Client: The target is a bacterial HEAT repeat domain-containing protein: MDHAQWQRIVGALRDVSDIDSAVAAAAELQASASSEDLQRLVALLTDESFFVREAAAWSLSDLGRVDVLPQLLAAYQRGFDEGHDNDGFSAALIDLVQSKSVESQTQLQALATANDSALRENAVWLLEFVRDALDGGAQSR

The starting nanobody, numbered sequentially, is: DVQLVESGGGLVQPGGSLRLSCAASESNISLYAWAWYRQGPGEQRELVAVIAILDYIIYADSVKGRFTISRDNAKNMVYLLMSNLRPEDTAVYYCNRFGQEPWGQGTQVTVSS

Modelled complex:
Amino acid sequence: MDHAQWQRIVGALRDVSDIDSAVAAAAELQASASSEDLQRLVALLTDESFFVREAAAWSLSDLGRVDVLPQLLAAYQRGFDEGHDNDGFSAALIDLVQSKSVESQTQLQALATANDSALRENAVWLLEFVRDALDGGAQSR
Amino acid sequence: DVQLVESGGGLVQPGGSLRLSCAASESNISLYAWAWYRQGPGEQRELVAVIAILDYIIYADSVKGRFTISRDNAKNMVYLLMSNLRPEDTAVYYCNRFGQEPWGQGTQVTVSS
């Protein structure tokens, strides 16, 4: 994605006074983001806006980047700490780990031993969805 | 063909230091998270450290304050500096992209008095 398109999308995502444009920008980000945008997407996981962090999570989930789980789980926890219900963010995480079940299982098991308690707890929670997908979720999907 | 070459292992006394190196054949290692794992005799492979995208770092509790993960993007190198080594740090150490397989051969670290 070129610089001008990126700046326009991110500007619209941050504009809380124009919800329709922000929602359209989230859809455009998800449709247009590619691997070249990875570092910029990961940087958005630390944005002050919950909506920006959630939009970035959906794009990273679509890219199948299991190796971003540490940053995704940190941003997920920040949403709870700020008092958000986090349902959209939860859905992006579940979609990622179920679509990449094998890769996610090993890495979530590793993260469940990390020294950060929120990271451990969120990794344990996601492991349940990985197990569902590995045990037979493929037949129902 | 992913080519990951771990090196820098050896025999060291308790309290000693070693620096492990991981050479990746891929360019642009800053686009990925990298991890060191270790496996002792008869044990499961366990996470030691992760250096994620934009240098977000996680350590296992057992090594925090003693080990340092780092990378040099220009040289395509990932490092693990191990200090104040203990006999329980004895293991084969593996470097890999976090979330990826397969594993390399690893490098043996032996800490004995």
């Amino acid at each position: 994605m070129d610089h001008a398109q990126w700046q326009r999308i991110v500007g619209a995502l941050r504009d809380v006074s124009d919800i329709d444009s922000a929602v359209a920008a989230a859809a455009e980000l998800q449709a247009s983001a590619s691997s070249e945008d990875l570092q910029r997407l990961v940087a958005l996981l630390t944005d002050e806006s919950f909506f920006v962090r959630e939009a970035a999570a959906w794009s990273l989930s679509d890219l199948g980047r299991v190796d971003v789980l540490p940053q995704l789980l940190a941003a997920y926890q920040r949403g709870f700490d700020e008092g958000h219900d986090n349902d959209g963010f939860s859905a992006a995480l579940i979609d990622l780990v179920q679509s990449k079940s094998v890769e996610s299982q090993t890495q979530l098991q590793a993260l469940a031993t990390a020294n950060d308690s929120a990271l451990r707890e969120n990794a344990v929670w996601l492991l349940e969805f990985v197990r569902d997908a590995l045990d037979g979720g493929a037949q129902s999907r | 063909d992913v080519q990951l070459v771990e090196s820098g292992g050896g025999l060291v006394q308790p309290g000693g230091s070693l620096r492990l190196s991981c050479a990746a054949s891929e360019s642009n290692i800053s686009l990925y998270a990298w991890a060191w794992y270790r496996q002792g005799p008869g044990e499961q492979r366990e996470l030691v450290a992760v250096i994620a995208i934009l240098d977000y770092i996680i350590y296992a509790d057992s090594v925090k304050g003693r080990f340092t993960i780092s990378r040099d993007n220009a040289k395509n190198m990932v490092y693990l500096l191990m200090s104040n080594l203990r006999p329980e740090d004895t293991a084969v150490y593996y470097c890999n992209r976090f979330g990826q397989e397969p594993w390399g051969q690893g490098t043996q670290v032996t800490v004995s008095s």

Consultant: All structures and binding outcomes here are predictions, with no measurements behind them.

Client: The first round makes A33R and Y59T in the binder. A33 in CDR1 rests against target D67 and forms a backbone hydrogen bond with it, while Y59 in CDR2 grazes target N115. Does the pair compromise predicted binding?

Consultant: Yes, severely, and no reliable binding mode emerges. Arginine may be too large beside target D67 despite the favorable charge, though either substitution could be responsible. The starting design remains the parent, meaning the best so far.

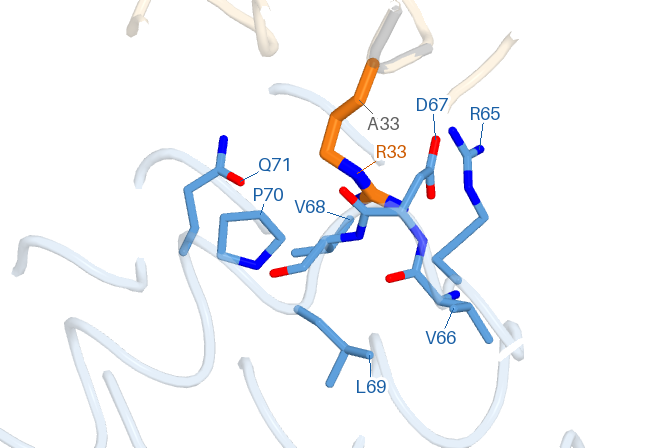
A33R is overlaid on the parent's pose near target D67 and V68, with the old side chain gray, the new one orange and target residues blue. These views use one predicted model apiece and draw its polar contacts as dashes; the discussion ignores those that don't recur across predictions.

Client: Next come S30A, L54Q, Y56W and F98Y. S30 has a backbone hydrogen bond to target Q39. In CDR2, L54 touches target Q39, V42 and A43, and Y56 touches target P70 and Q71. F98 in CDR3 meets target D67, P70, Q107 and L111. Gain, loss, or wash?

Consultant: A large predicted loss, with no convincing complex. Several packing sites change together, so none can be singled out.

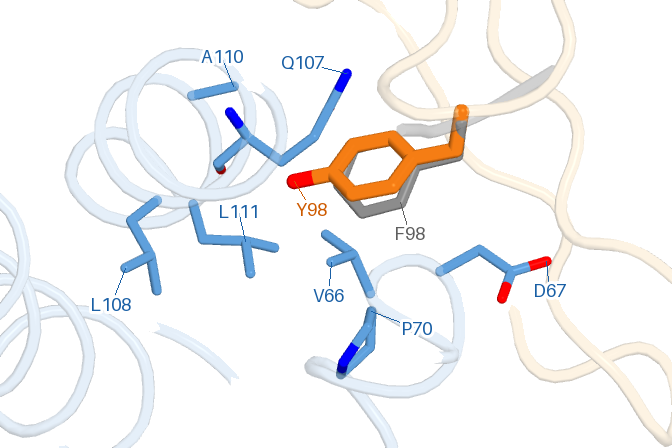
F98Y is overlaid on the parent's pose among target D67, P70, Q107 and L111.

Client: G99 in CDR3 only brushes target E103 and Q107. Suppose G99S were introduced. What would happen to binding?

Consultant: It would likely improve greatly, so G99S is carried forward. Serine merely grazes target Q107, and its contacts don't explain the gain.

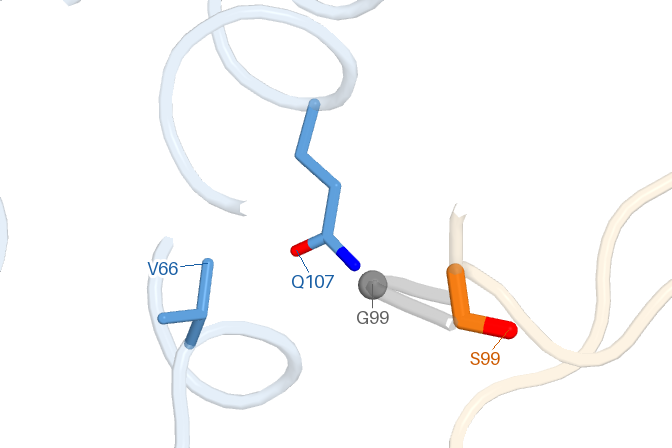
G99S is shown with target V66 and Q107.

Client: L31 in CDR1 leans on target Q39 and makes a backbone hydrogen bond to target R65. Does the nanobody bind better with L31Y?

Consultant: No, it is predicted to bind far worse and cannot be placed reliably. The rigid aromatic ring may not fit beside target Q39.

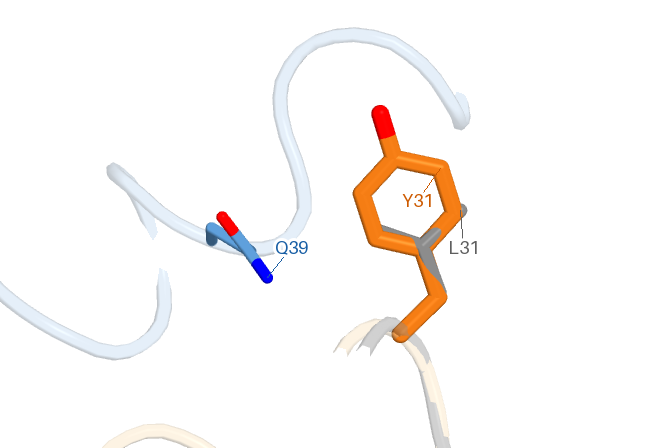
L31Y is overlaid on the parent's pose beside target Q39.

Client: Y56 lies against target P70 and Q71. How does Y56K change binding?

Consultant: It sharply erodes predicted binding, leaving no credible arrangement. Aromatic rings stack well against proline, and a flexible, charged lysine probably cannot replace that flat face.

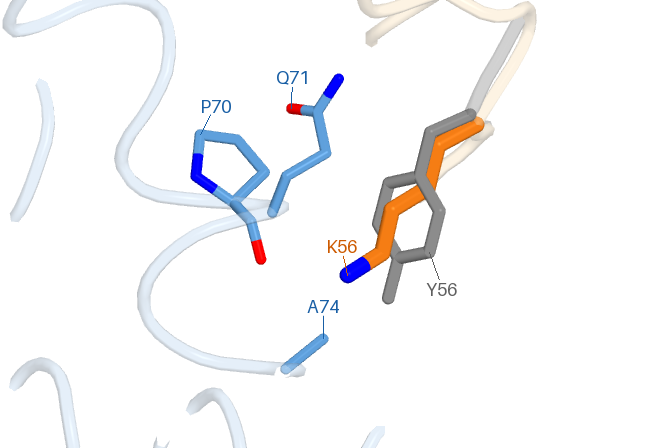
Y56K is overlaid on the parent's pose near target P70, Q71 and A74.

Client: In the current parent, Y59 shares a backbone-to-backbone hydrogen bond with target N115. Is Y59D an improvement?

Consultant: Yes, a predicted improvement, and it is kept. Aspartate preserves that bond, which needs no particular side chain, and binder A33 regains packing against target D67. The local contacts don't show why aspartate is preferred.

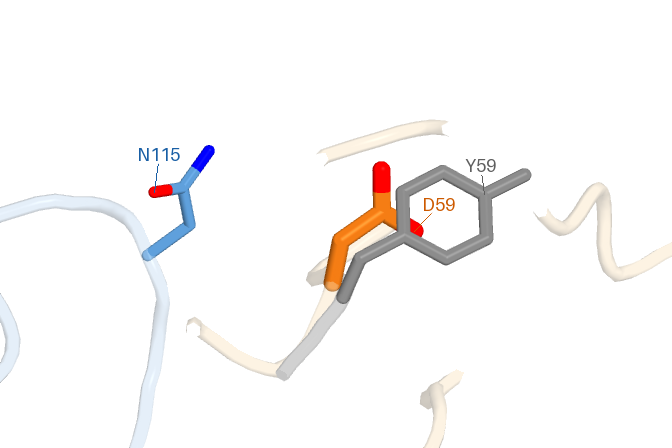
Y59D is shown beside target N115.

Client: F98 now sits against target P70, Q107, A110 and L111, with a backbone hydrogen bond to that glutamine. Does F98G compromise binding?

Consultant: Yes, predicted binding falls steeply, with no dependable complex. Removing the ring probably leaves a largely hydrophobic patch unfilled.

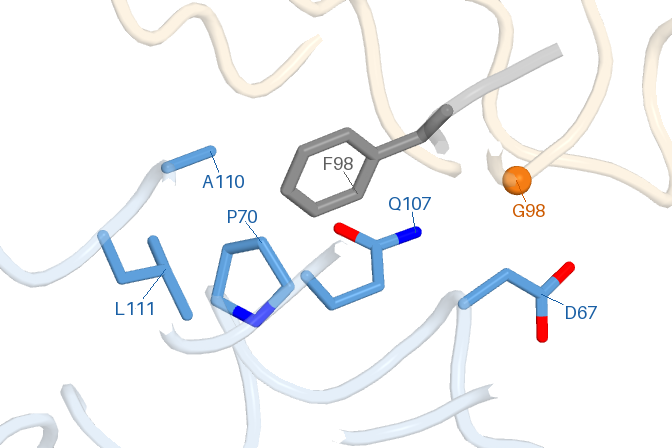
F98G is shown with target P70, Q107, A110 and L111.

Client: L54 currently touches target V42 and A43. Quick check on L54Y: gain, loss, or wash?

Consultant: A heavy predicted loss, and the binder's placement becomes uncertain. These small nonpolar residues on a target helix seem to suit leucine better than a bulky phenol.

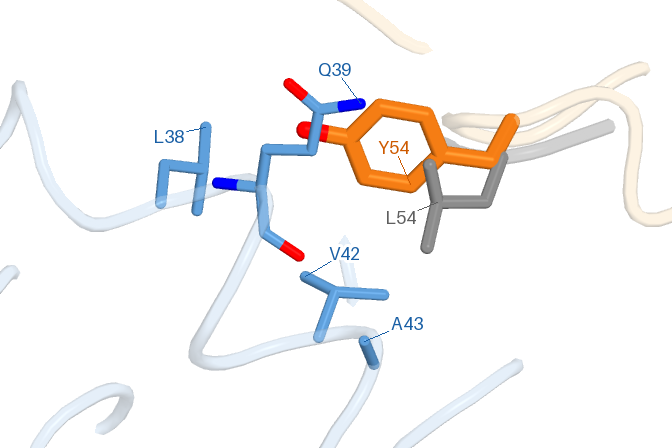
L54Y is shown near target Q39, V42 and A43.

Client: Y32 in CDR1 rests on target R65, and A33 has its packing and backbone bond with target D67. What would happen with Y32F and A33I?

Consultant: Binding would probably weaken greatly, and no clear binding mode appears. Branched isoleucine may crowd target D67, but the lost tyrosine hydroxyl could also matter.

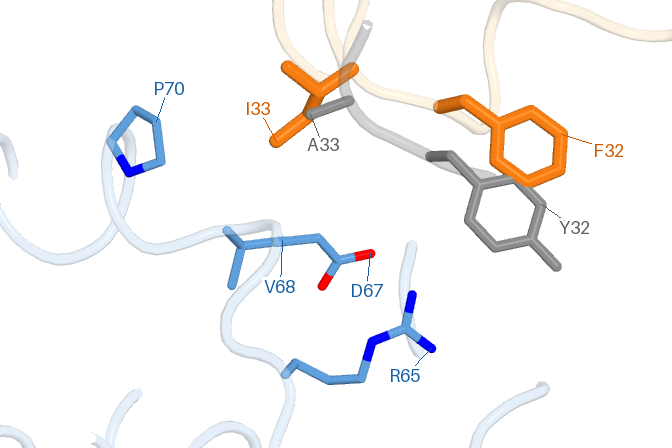
Y32F and A33I are shown with target R65, D67 and V68.

Client: At that same contact with target D67, does the nanobody bind better with A33K alone?

Consultant: No, far worse by prediction, with no trustworthy placement. Lysine could in principle pair with aspartate, but every larger residue tried here accompanies a loss, suggesting that space matters more than charge.

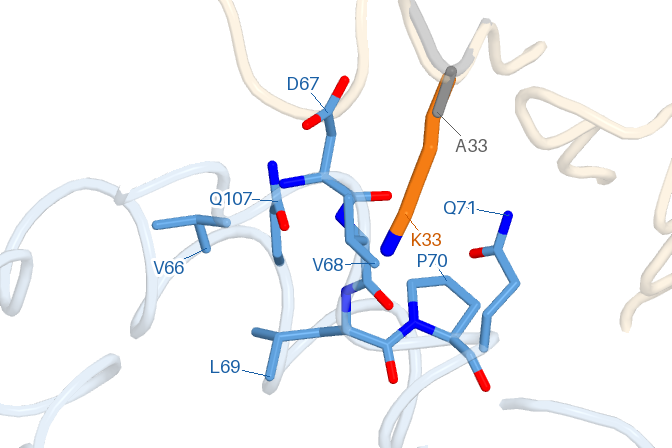
A33K is overlaid on the parent's pose near target D67, P70 and Q71.

Client: I58 in CDR2 contacts target P70 and L119, while F98 covers target P70, Q107, A110 and L111. Briefly, how do I58V and F98W change binding?

Consultant: They boost predicted binding, and both join the parent. V58 keeps its partners and adds target L111, while W98 meets target D67, P70, Q107 and L111. Binder Y56 gains target A74, and binder I53 loses target L38. A smaller aliphatic residue and a larger ring may share this surface better, though their contributions can't be separated.

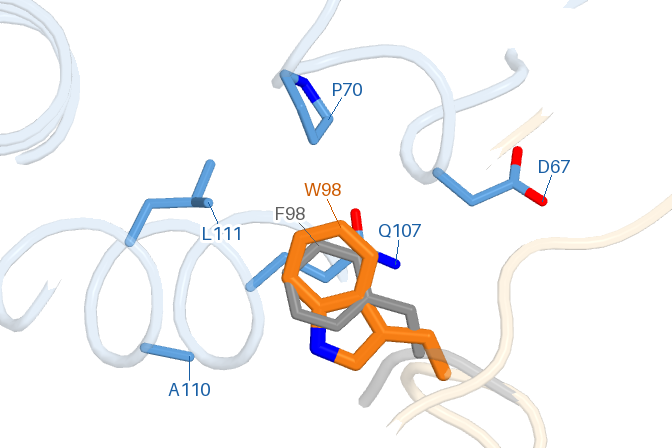
F98W is shown among target D67, P70, Q107 and L111.

Client: L54 touches target Q39, V42 and A43, and S99 now packs against and hydrogen-bonds to target Q107. Is L54F with S99G an improvement over the parent?

Consultant: No, it's a big predicted step backward, without a convincing complex. The earlier L54Y result makes the ring at 54 a plausible cause, although serine's hydrogen bond is removed too.

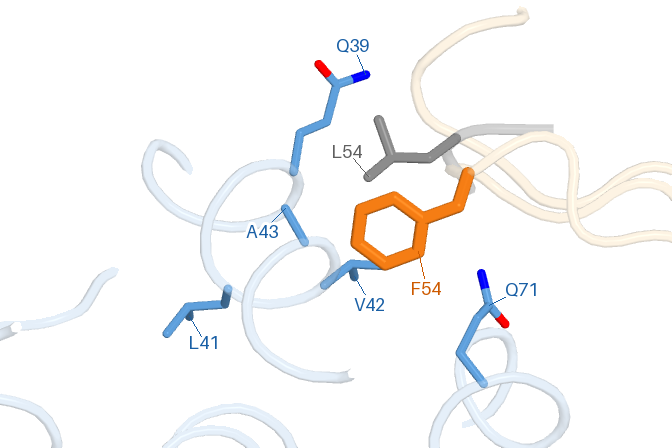
L54F is overlaid on the parent's pose near target Q39, V42 and A43.

Client: L31 still contacts target Q39 and R65, while A52 in CDR2 hardly reaches target D67 and Q71. Do L31M and A52F compromise binding?

Consultant: Yes, predicted binding weakens. M31 adds target L38, binder I53 regains it, and F52 presses against target D67, P70 and Q71. However, binder Y56, V58 and W98 lose target A74, L111 and P70, respectively. The new contacts may come at the expense of more valuable ones.

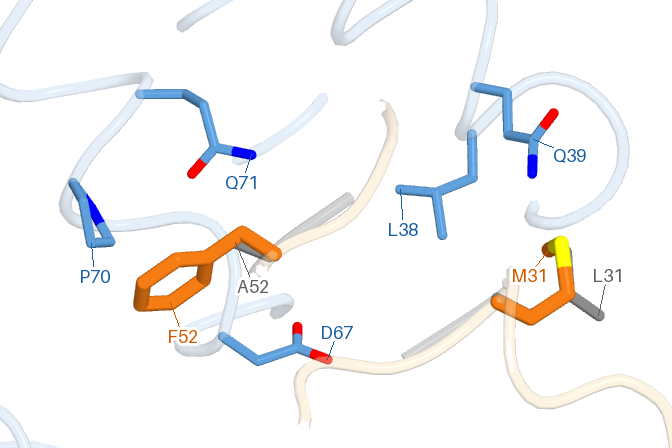
L31M and A52F are shown with target L38, Q39, D67, P70 and Q71.

Client: Now take S30D, L31S, I53V and S99G. S30 and L31 contact target Q39, and L31 also bonds to target R65. I53 in CDR2 touches target Q39 and V42, with a backbone bond to target Q71, and S99 bonds to target Q107. Gain, loss, or wash?

Consultant: A predicted gain, and all four are kept. D30, S31 and V53 preserve the backbone bonds, and V53 packs as isoleucine does in the parent. S31 gives up packing against target Q39, and G99 only skims target Q107. These contacts don't explain the gain, but serine at 99 appears dispensable in this combination.

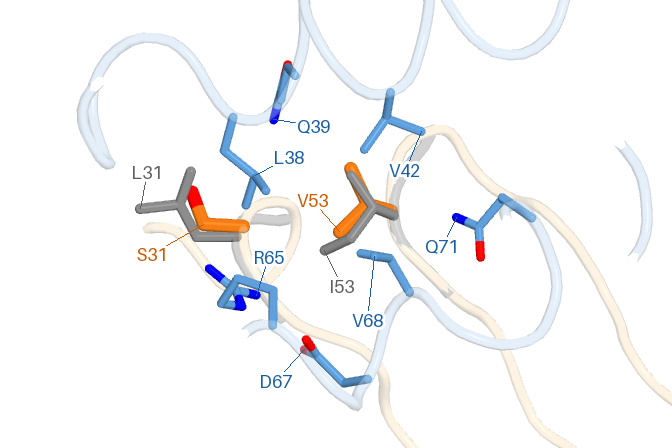
I53V and L31S are shown near target Q39, V42, R65 and Q71.

Client: V58 nestles against target P70, L111 and L119, and D59 has its backbone bond with target N115. Suppose V58F and D59S were introduced. What would happen?

Consultant: Binding would probably weaken sharply, with no reliable arrangement. Phenylalanine may overfill a site that accepts valine or isoleucine, though D59S could contribute.

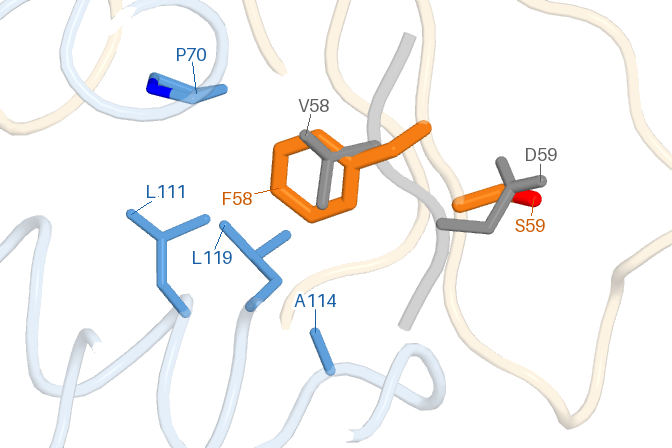
V58F and D59S are shown with target P70, L111, A114 and L119.

Client: L54 still lies against target Q39, V42 and A43. Does the nanobody bind better with L54Q alone?

Consultant: No, predicted binding is far worse, and no credible complex emerges. Glutamine is near leucine in size but polar, which suggests this patch needs hydrophobicity as well as fit.

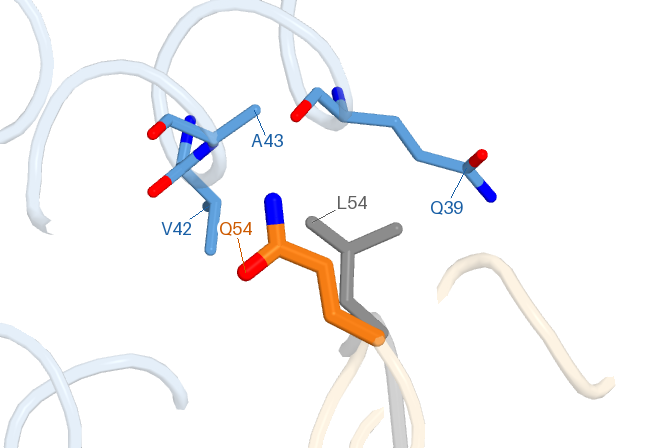
L54Q is overlaid on the parent's pose beside target Q39, V42 and A43.

Client: Which design is best overall?

Consultant: The one from round fourteen, carrying S30D, L31S, I53V, I58V, Y59D and F98W, with position 99 back at glycine. It is predicted to bind far better than the start, with a confidently modelled interface: DVQLVESGGGLVQPGGSLRLSCAASESNIDSYAWAWYRQGPGEQRELVAVIAVLDYIVDADSVKGRFTISRDNAKNMVYLLMSNLRPEDTAVYYCNRWGQEPWGQGTQVTVSS

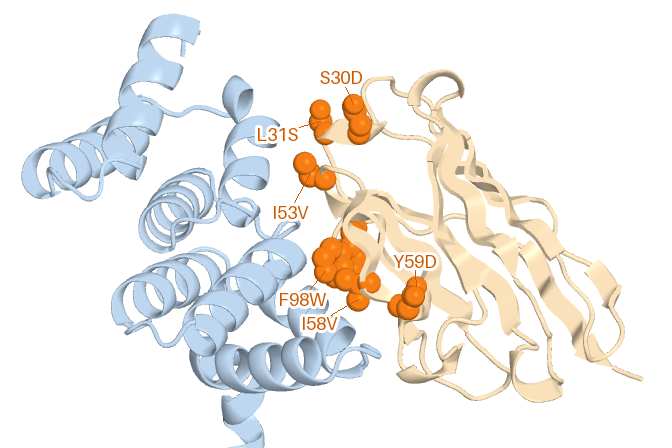
The final complex shows the target in pale blue and the binder in pale orange, with side chains that differ from the start as orange spheres.

Client: What does this target want from a binder?

Consultant: The predictions favor closely sized hydrophobic side chains on its helices. That means leucine at binder 54 and valine or isoleucine at 53 against the patch around target V42. Around target P70 and L111, they favor tyrosine at 56, a compact aliphatic residue at 58 and a large aromatic at 98, with V58 and W98 the best pairing tried.

They also favor keeping alanine at 33 and preserving the backbone hydrogen bonds from binder 30, 31, 33, 53, 59 and 98 to target Q39, R65, D67, Q71, N115 and Q107, respectively. Small polar or acidic residues are accepted at 30, 31 and 59, and either glycine or serine can serve at 99, depending on context.

They disfavor tyrosine at 31, lysine at 33 or 56, aromatic or polar replacements at 54, and removing the ring at 98. Phenylalanine at 52 or 58 also looks best avoided, though that evidence comes only from combined substitutions.